# Designing a nanobody against the competence protein ComFB from Arcobacteraceae

Target sequence: MNVIEQLEKLLKTEVLIQVNEEIKVIEKFLLKQKDSEDLKVELDYMLDVKKYYEQVLLHIDKKILSEEDAVKILQDLEDMRDDEDDI

Starting nanobody, numbered sequentially along the chain, as is the target: EVKLVESGGGLVQPGGSLRLSCAASGSFFIFLRMGWYRQTPGKQRDLVADISISDRTNYGDSVKGRFTISRDNTKNTVYLQMNSLKPEDTAVYYCYGRDLRRNTYWGQGTQVTVSS

Predicted starting complex, target first:
């Protein structure tokens, strides 16, 4: 499986699923804590994460994402897991 | 590395309009939270407007209704349409960008002067 196919599979089957689940959880908590600034900031970030990877998938579908970009995106995803930072 | 290039500043009369642009250069696939801060001499930078990766906008209170931020994701460029300009809008306007890893990038600044 080439790097673009690896990235597409990872985004569709893992990353965006996890991101969408986290968004649902945050939105549910916001219904109970409507004024929580921490939850609003987290939701804002997770919506940006979702949009970023949706745009990656769009570029893959249009065949305009290079293998070099796909390698960089895969490396960034792996680096975030290795760092285990909650920022 | 991401580089931000600003354009569109200048001198304009009160009530006039200007359009600022800020283009991010680097790899083809860069999406950033982008926006503008402005600074008058001797003061801290104030948020003017920003736009998130998912196109949610935020404005400083003094510019709401007069300024509009937008983006062209195909060019990784943001635009600030500034209408009904006032002398108090005179400042250096700095483009900024922020990626998902929380790296922050600043432009060089562009002068906007509103004067009769």

All structures and binding effects here are predicted by computation, not measured.

## 1. What do F29E, R33K and I53P do together?

This variant comes out behind the starting design in the prediction. In CDR1, F29 lies across the target's Y52, Q55, V56 and H59, whereas glutamate only grazes target K72. Lysine at 33 gives up arginine's salt bridges to target D44 and D48. In CDR2, proline has no backbone NH to donate, and position 53 loses its hydrogen bond to D48 and its contact with Y52. Any of these losses could contribute. The starting design remains the running best.

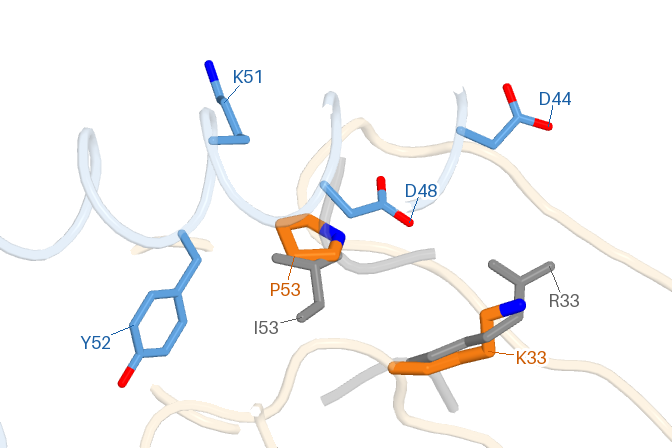
I53P and R33K near target D44, D48, K51 and Y52, with old side chains in gray, new ones in orange and target residues in blue. These views use one predicted model apiece and draw its polar contacts as dashes; the text counts only contacts that most of the models share.

## 2. How does S54T in CDR2 fare?

The swap is predicted to boost binding greatly. Threonine keeps serine's side-chain hydrogen bond to target D48, though not the backbone one, and with its extra methyl group it rests against target D48 and K51. The nanobody also settles differently: its F28 reaches target H59, L65 and I73, while its F31 leaves Y52 and Q55 and its R33 leaves D44. The gain may owe as much to this new seating as to the methyl itself. S54T joins the running best.

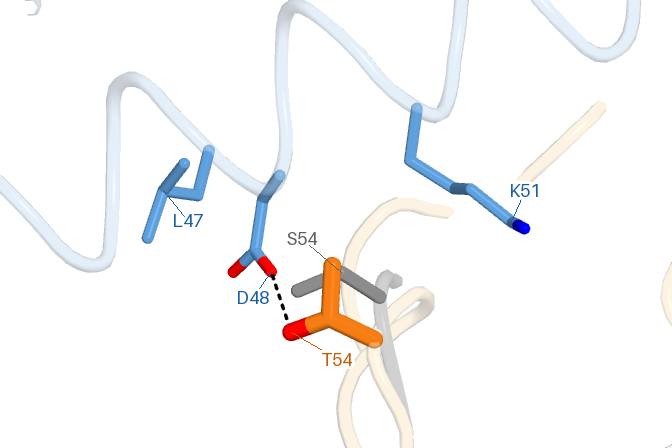
S54T beside target L47, D48 and K51.

## 3. What happens with L100A in CDR3?

The predicted effect is strongly negative. Leucine nestles against the target's V49, Y52 and M80, and with alanine the complex can no longer be modelled reliably. A lone methyl group is probably too short to reach this hydrophobic patch. Leucine stays.

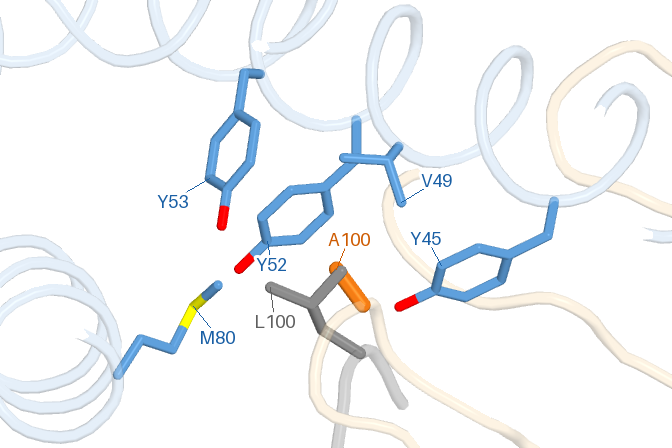
L100A with target Y45, V49, Y52, Y53 and M80.

## 4. What about L100I at the same position?

This swap is computed to be highly unfavorable. Isoleucine still meets target V49 and Y52, but trades M80 for Y53 and a backbone hydrogen bond to Y45. The nanobody moves, and although its R33 forms salt bridges with target D44 and D48, its F28 leaves H59, L65 and I73. Isoleucine branches closer to the backbone than leucine, which may upset the seating in this version of the loop. The running best is unchanged.

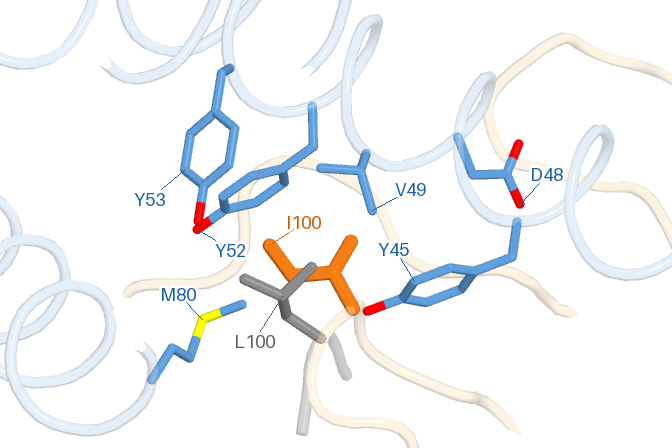
L100I among target Y45, D48, V49, Y52, Y53 and M80.

## 5. How does L100I fare alongside R101K and R102G?

These CDR3 swaps come out ahead in the prediction. Isoleucine now touches target V49, Y52 and M80, just as leucine does. Where R101 lies against M80 and pairs with target D83, lysine forms salt bridges with target D76 and D79. Position 102 has no lasting contact with either side chain.

Since L100I does poorly alone, its neighbors evidently matter. Glycine may loosen the loop, or lysine may find better partners, but this variant cannot separate the two. All three swaps are carried forward.

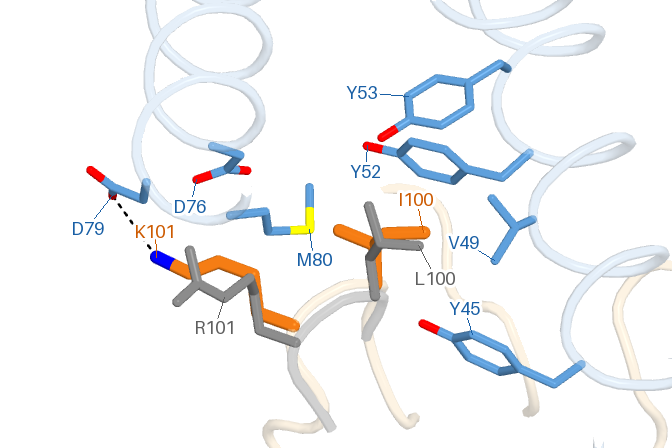
L100I and R101K with target V49, Y52, D76, D79 and M80.

## 6. What does I30V do in CDR1?

It is predicted to diminish binding sharply. In the running best, I30 sits against the target's Y52 and Q55, and with valine no dependable binding arrangement emerges. Valine is only one carbon smaller, which suggests that this spot needs isoleucine's reach. The swap is dropped.

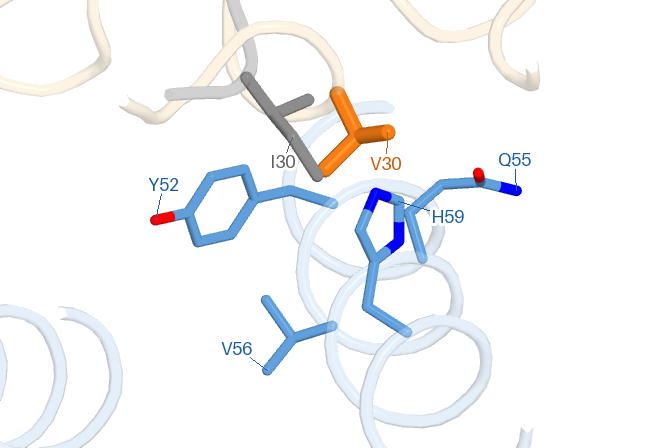
I30V, with the variant laid onto the earlier design's pose, near target Y52, Q55, V56 and H59.

## 7. What follows from combining S27L, F28Y and I53Y?

The variant falls far behind in the prediction. In CDR1, F28 spans the target's V56, H59, L65, D69 and I73 and makes a backbone hydrogen bond to D69, while tyrosine retains only H59. The nanobody's I30 also leaves target Y52 and Q55. Leucine at 27 reaches target K72 and the new CDR2 tyrosine adds target Q55, but these gains apparently cannot offset the rearranged CDR1. None of the swaps is kept.

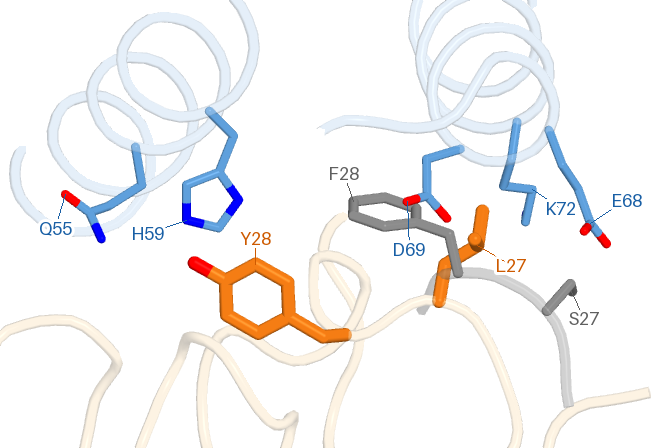
F28Y and S27L, with the old binder laid onto the new pose, near target Q55, H59, E68, D69 and K72.

## 8. What does F28Y do by itself?

The predicted effect is again strongly negative. Tyrosine makes a hydrogen bond to target D76 and lies against D69, K72 and I73, abandoning V56, H59 and L65. As the nanobody repositions, its I30 and L32 lose target Y52, and its F29 moves onto Y52, Q55 and V56. In this background, the added hydroxyl seems to draw the ring toward a polar partner at the expense of the loop's fit. F28 stays.

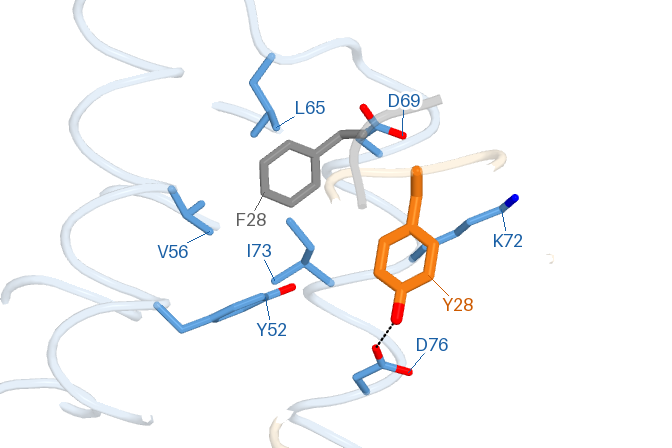
F28Y with target V56, L65, D69, K72, I73 and D76.

## 9. How does F29V in CDR1 fare?

The swap is computed to be favorable. F29 leans only on target K72 in the running best, and valine makes no persistent contact. Elsewhere, the nanobody's I30 gains target V56 and its K101 gains M80, while its F28 loses V56 and the backbone hydrogen bond to D69. These mixed changes do not clearly explain the result, though removing a bulky ring may let neighbors settle. F29V enters the running best.

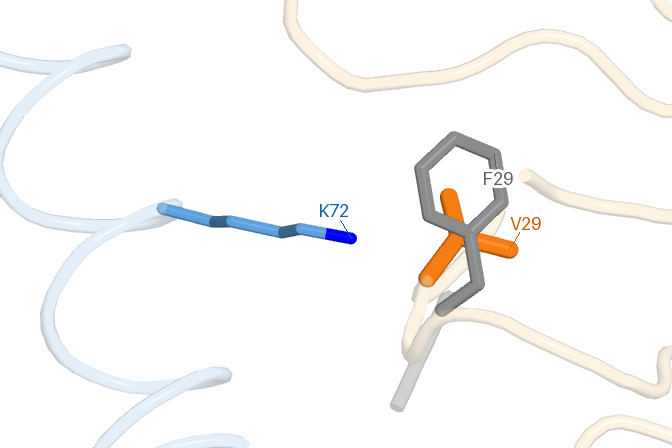
F29V near target K72.

## 10. What is the joint effect of L32F, T54L and R56S?

Together they are predicted to diminish binding greatly. In CDR1, phenylalanine at 32 extends leucine's contact with target Y52 to Y45, D48 and V49. In CDR2, however, leucine at 54 cannot make threonine's hydrogen bond to target D48. Serine at 56 gives up arginine's salt bridges to D44 and D48 and its hydrogen bond to the D44 backbone. Leaving these acidic residues without their partners is a plausible cost, though no swap is isolated. The running best stands.

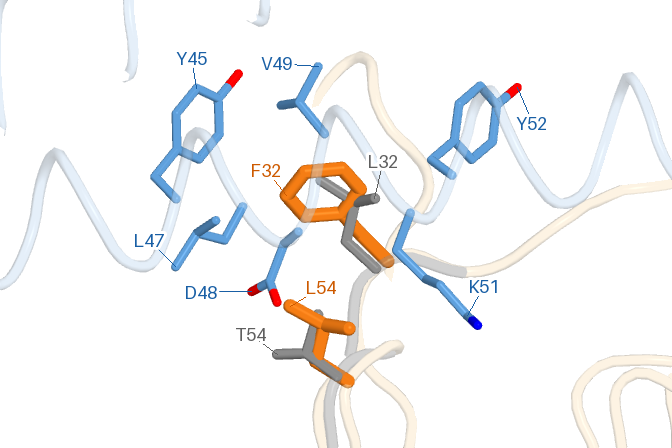
L32F and T54L with target Y45, L47, D48, V49, K51 and Y52.

## 11. What happens with V29D, L32F and I100G?

This combination is computed to be very unfavorable. Position 29 stays clear of the target, and F32 again spreads over target Y45, D48, V49 and Y52. Glycine at 100 merely brushes Y45, vacating isoleucine's place against V49, Y52 and M80, and the nanobody's K101 loses target D79 and M80. The emptied hydrophobic patch is a likely cause, but the swaps are not separated here. All three are set aside.

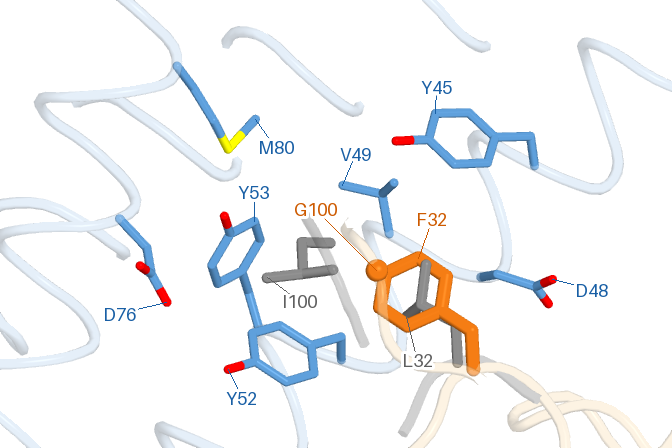
L32F and I100G with target Y45, D48, V49, Y52 and M80.

## 12. What does F28L do in CDR1?

Predicted binding is about the same. Leucine keeps phenylalanine's contacts with target H59, L65 and D69, loses I73 and adds a backbone hydrogen bond to D69. An aromatic ring therefore seems unnecessary if another sizable hydrophobic side chain covers the area. With no clear gain, F28 is retained.

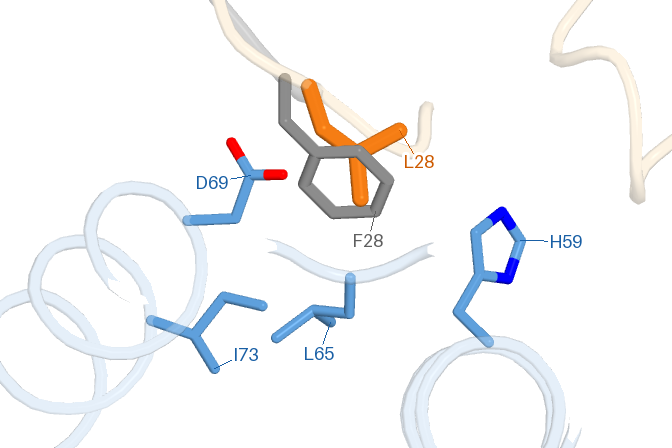
F28L against target H59, L65, D69 and I73.

## 13. How does T104I in CDR3 fare?

The predicted effect is essentially neutral. Neither threonine nor isoleucine holds a contact with the target, so the extra hydrophobic surface presumably has nothing to bury itself against. The running best keeps T104.

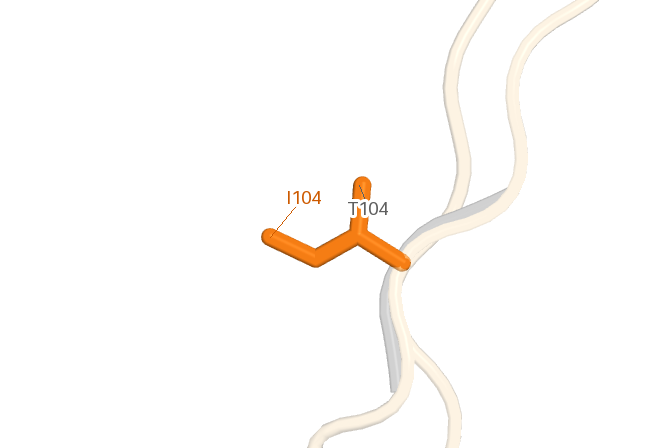
T104I, with no target residue close enough to be drawn.

## 14. What does I100G do alone?

It comes out far behind in the prediction. With no side chain, position 100 loses target V49, Y52 and M80, and the nanobody's K101 loses M80 and its salt bridge to D79. This swap is thus enough to produce a large drop like that of variant 11. The side chain at 100 appears both to fill the patch and to steady its neighbor. Isoleucine stays.

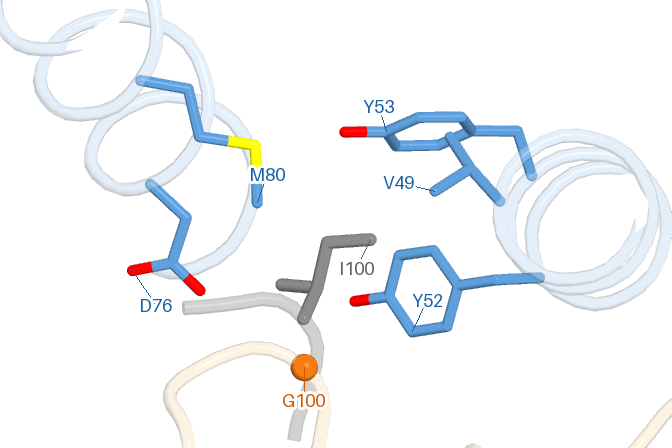
I100G with target V49, Y52, Y53, D76 and M80.

## 15. What comes of S27M, T54D and K101Y together?

Their predicted effect is heavily negative. Methionine at 27, like serine, stays off the target. Aspartate at 54 retains a backbone hydrogen bond to target D48 but brings a like charge beside it. Tyrosine at 101 makes a hydrogen bond to target Y53 while forfeiting lysine's salt bridges to D76 and D79. The nanobody also reorients, and its F28 loses target L65 and D69. Both charge changes look ill suited to this acidic surface, though their shares are unknown. Nothing is carried forward.

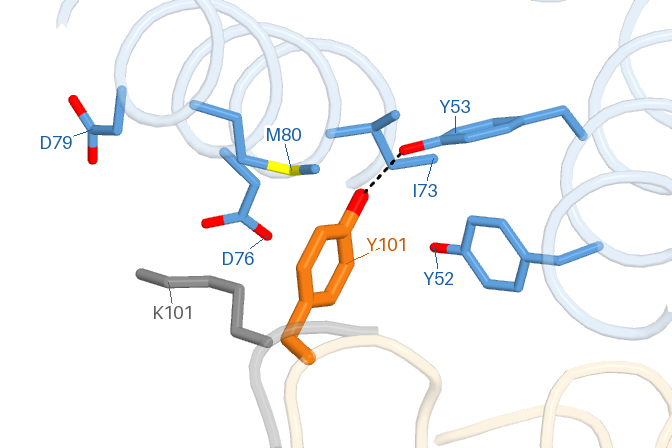
K101Y with target Y52, Y53, I73, D76, D79 and M80.

## 16. How do F28Y, I100L and K101R fare as a set?

The variant comes out about level with the running best in the prediction. Tyrosine now keeps phenylalanine's contacts with target H59, L65, D69 and I73 and adds a hydrogen bond to H59. Leucine holds target Y52 and M80, trading V49 for Y53, and arginine preserves the salt bridges to D76 and D79.

Variant 8 has F29 and a different CDR3, so tolerance of tyrosine at 28 seems to depend on the surrounding sequence. The running best does not change.

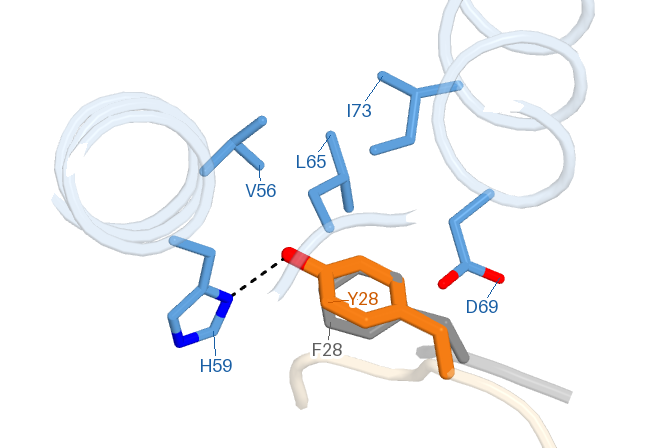
F28Y with target V56, H59, L65, D69 and I73.

## 17. What do F28I, I30L and L32F do in CDR1?

The set is computed to be unfavorable. Isoleucine at 28 keeps target H59 and D69 but misses L65 and I73. Leucine at 30 trades target V56 for H59. F32 again reaches target V49, while the nanobody's I100 loses it and its R56 loses the hydrogen bond to the D44 backbone. All three swaps remain hydrophobic, so shape is the likelier problem, though no single one can be blamed. They are not adopted.

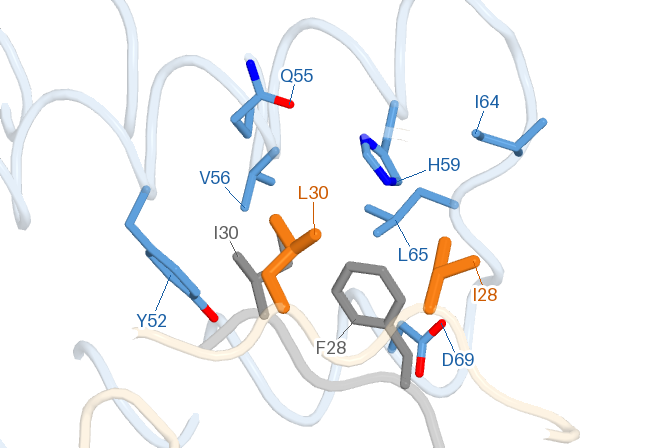
I30L and F28I with target Y52, Q55, V56, H59, L65 and D69.

## 18. What happens with S27W in CDR1?

The swap is predicted to leave binding roughly unchanged. Serine has no stable contact, whereas tryptophan lies against target K72. The nanobody's framework residue T74 gains a backbone hydrogen bond to target H59, while its R56 loses the one to the D44 backbone. These changes may cancel, or may simply matter little. S27 stays.

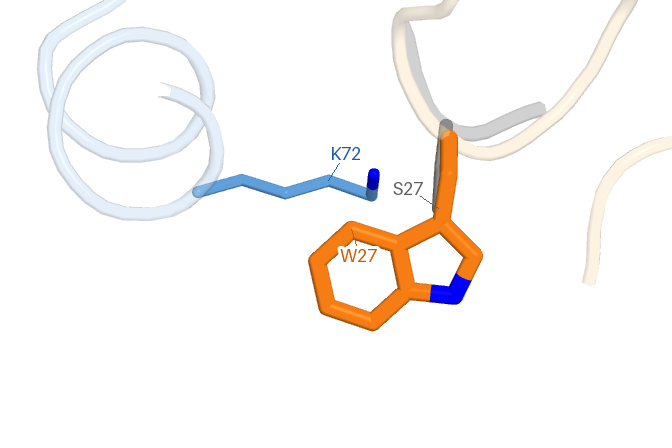
S27W beside target K72.

## What the predictions favor against ComFB

The best design overall is variant 9, which carries F29V, S54T, L100I, R101K and R102G. It comes out far ahead of the starting nanobody in the prediction, and its interface is modelled with confidence.

Final sequence: EVKLVESGGGLVQPGGSLRLSCAASGSFVIFLRMGWYRQTPGKQRDLVADISITDRTNYGDSVKGRFTISRDNTKNTVYLQMNSLKPEDTAVYYCYGRDIKGNTYWGQGTQVTVSS

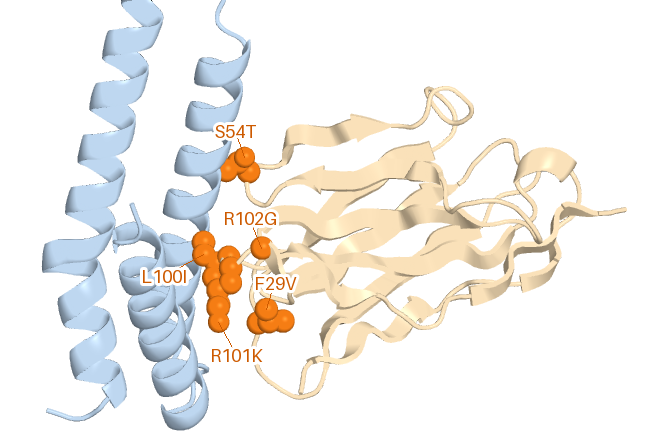
The whole final complex, with the target in pale blue, the binder in pale orange and side chains that differ from the start as orange spheres.

The predictions favor well-fitted hydrophobic side chains against the target's helices. Nanobody position 28 suits phenylalanine or leucine against target H59, L65 and D69. Position 30 favors isoleucine against target Y52, Q55 and V56, and position 100 needs leucine or isoleucine, depending on its neighbors, at the patch around V49, Y52 and M80. The nanobody's L32 and I53 also flank target Y52, and its framework N73 touches Q55.

The target's acidic residues are best met with hydrogen-bond donors and positive charges. The favored nanobody residues are threonine at 54 for target D48, arginine at 56 for D44 and D48, and lysine or arginine at 101 for D76 and D79, although the evidence at 56 and 101 comes only from combined swaps. Position 29 does better with valine than phenylalanine, and extra hydrophobic bulk at 27 or 104 brings no predicted gain.

The predictions argue against shrinking position 30 or 100 and against removing the partners of the acidic residues. They also call for caution with tyrosine at 28, whose effect varies with its neighbors, and with phenylalanine at 32, which adds contacts but appears only in variants that fall behind.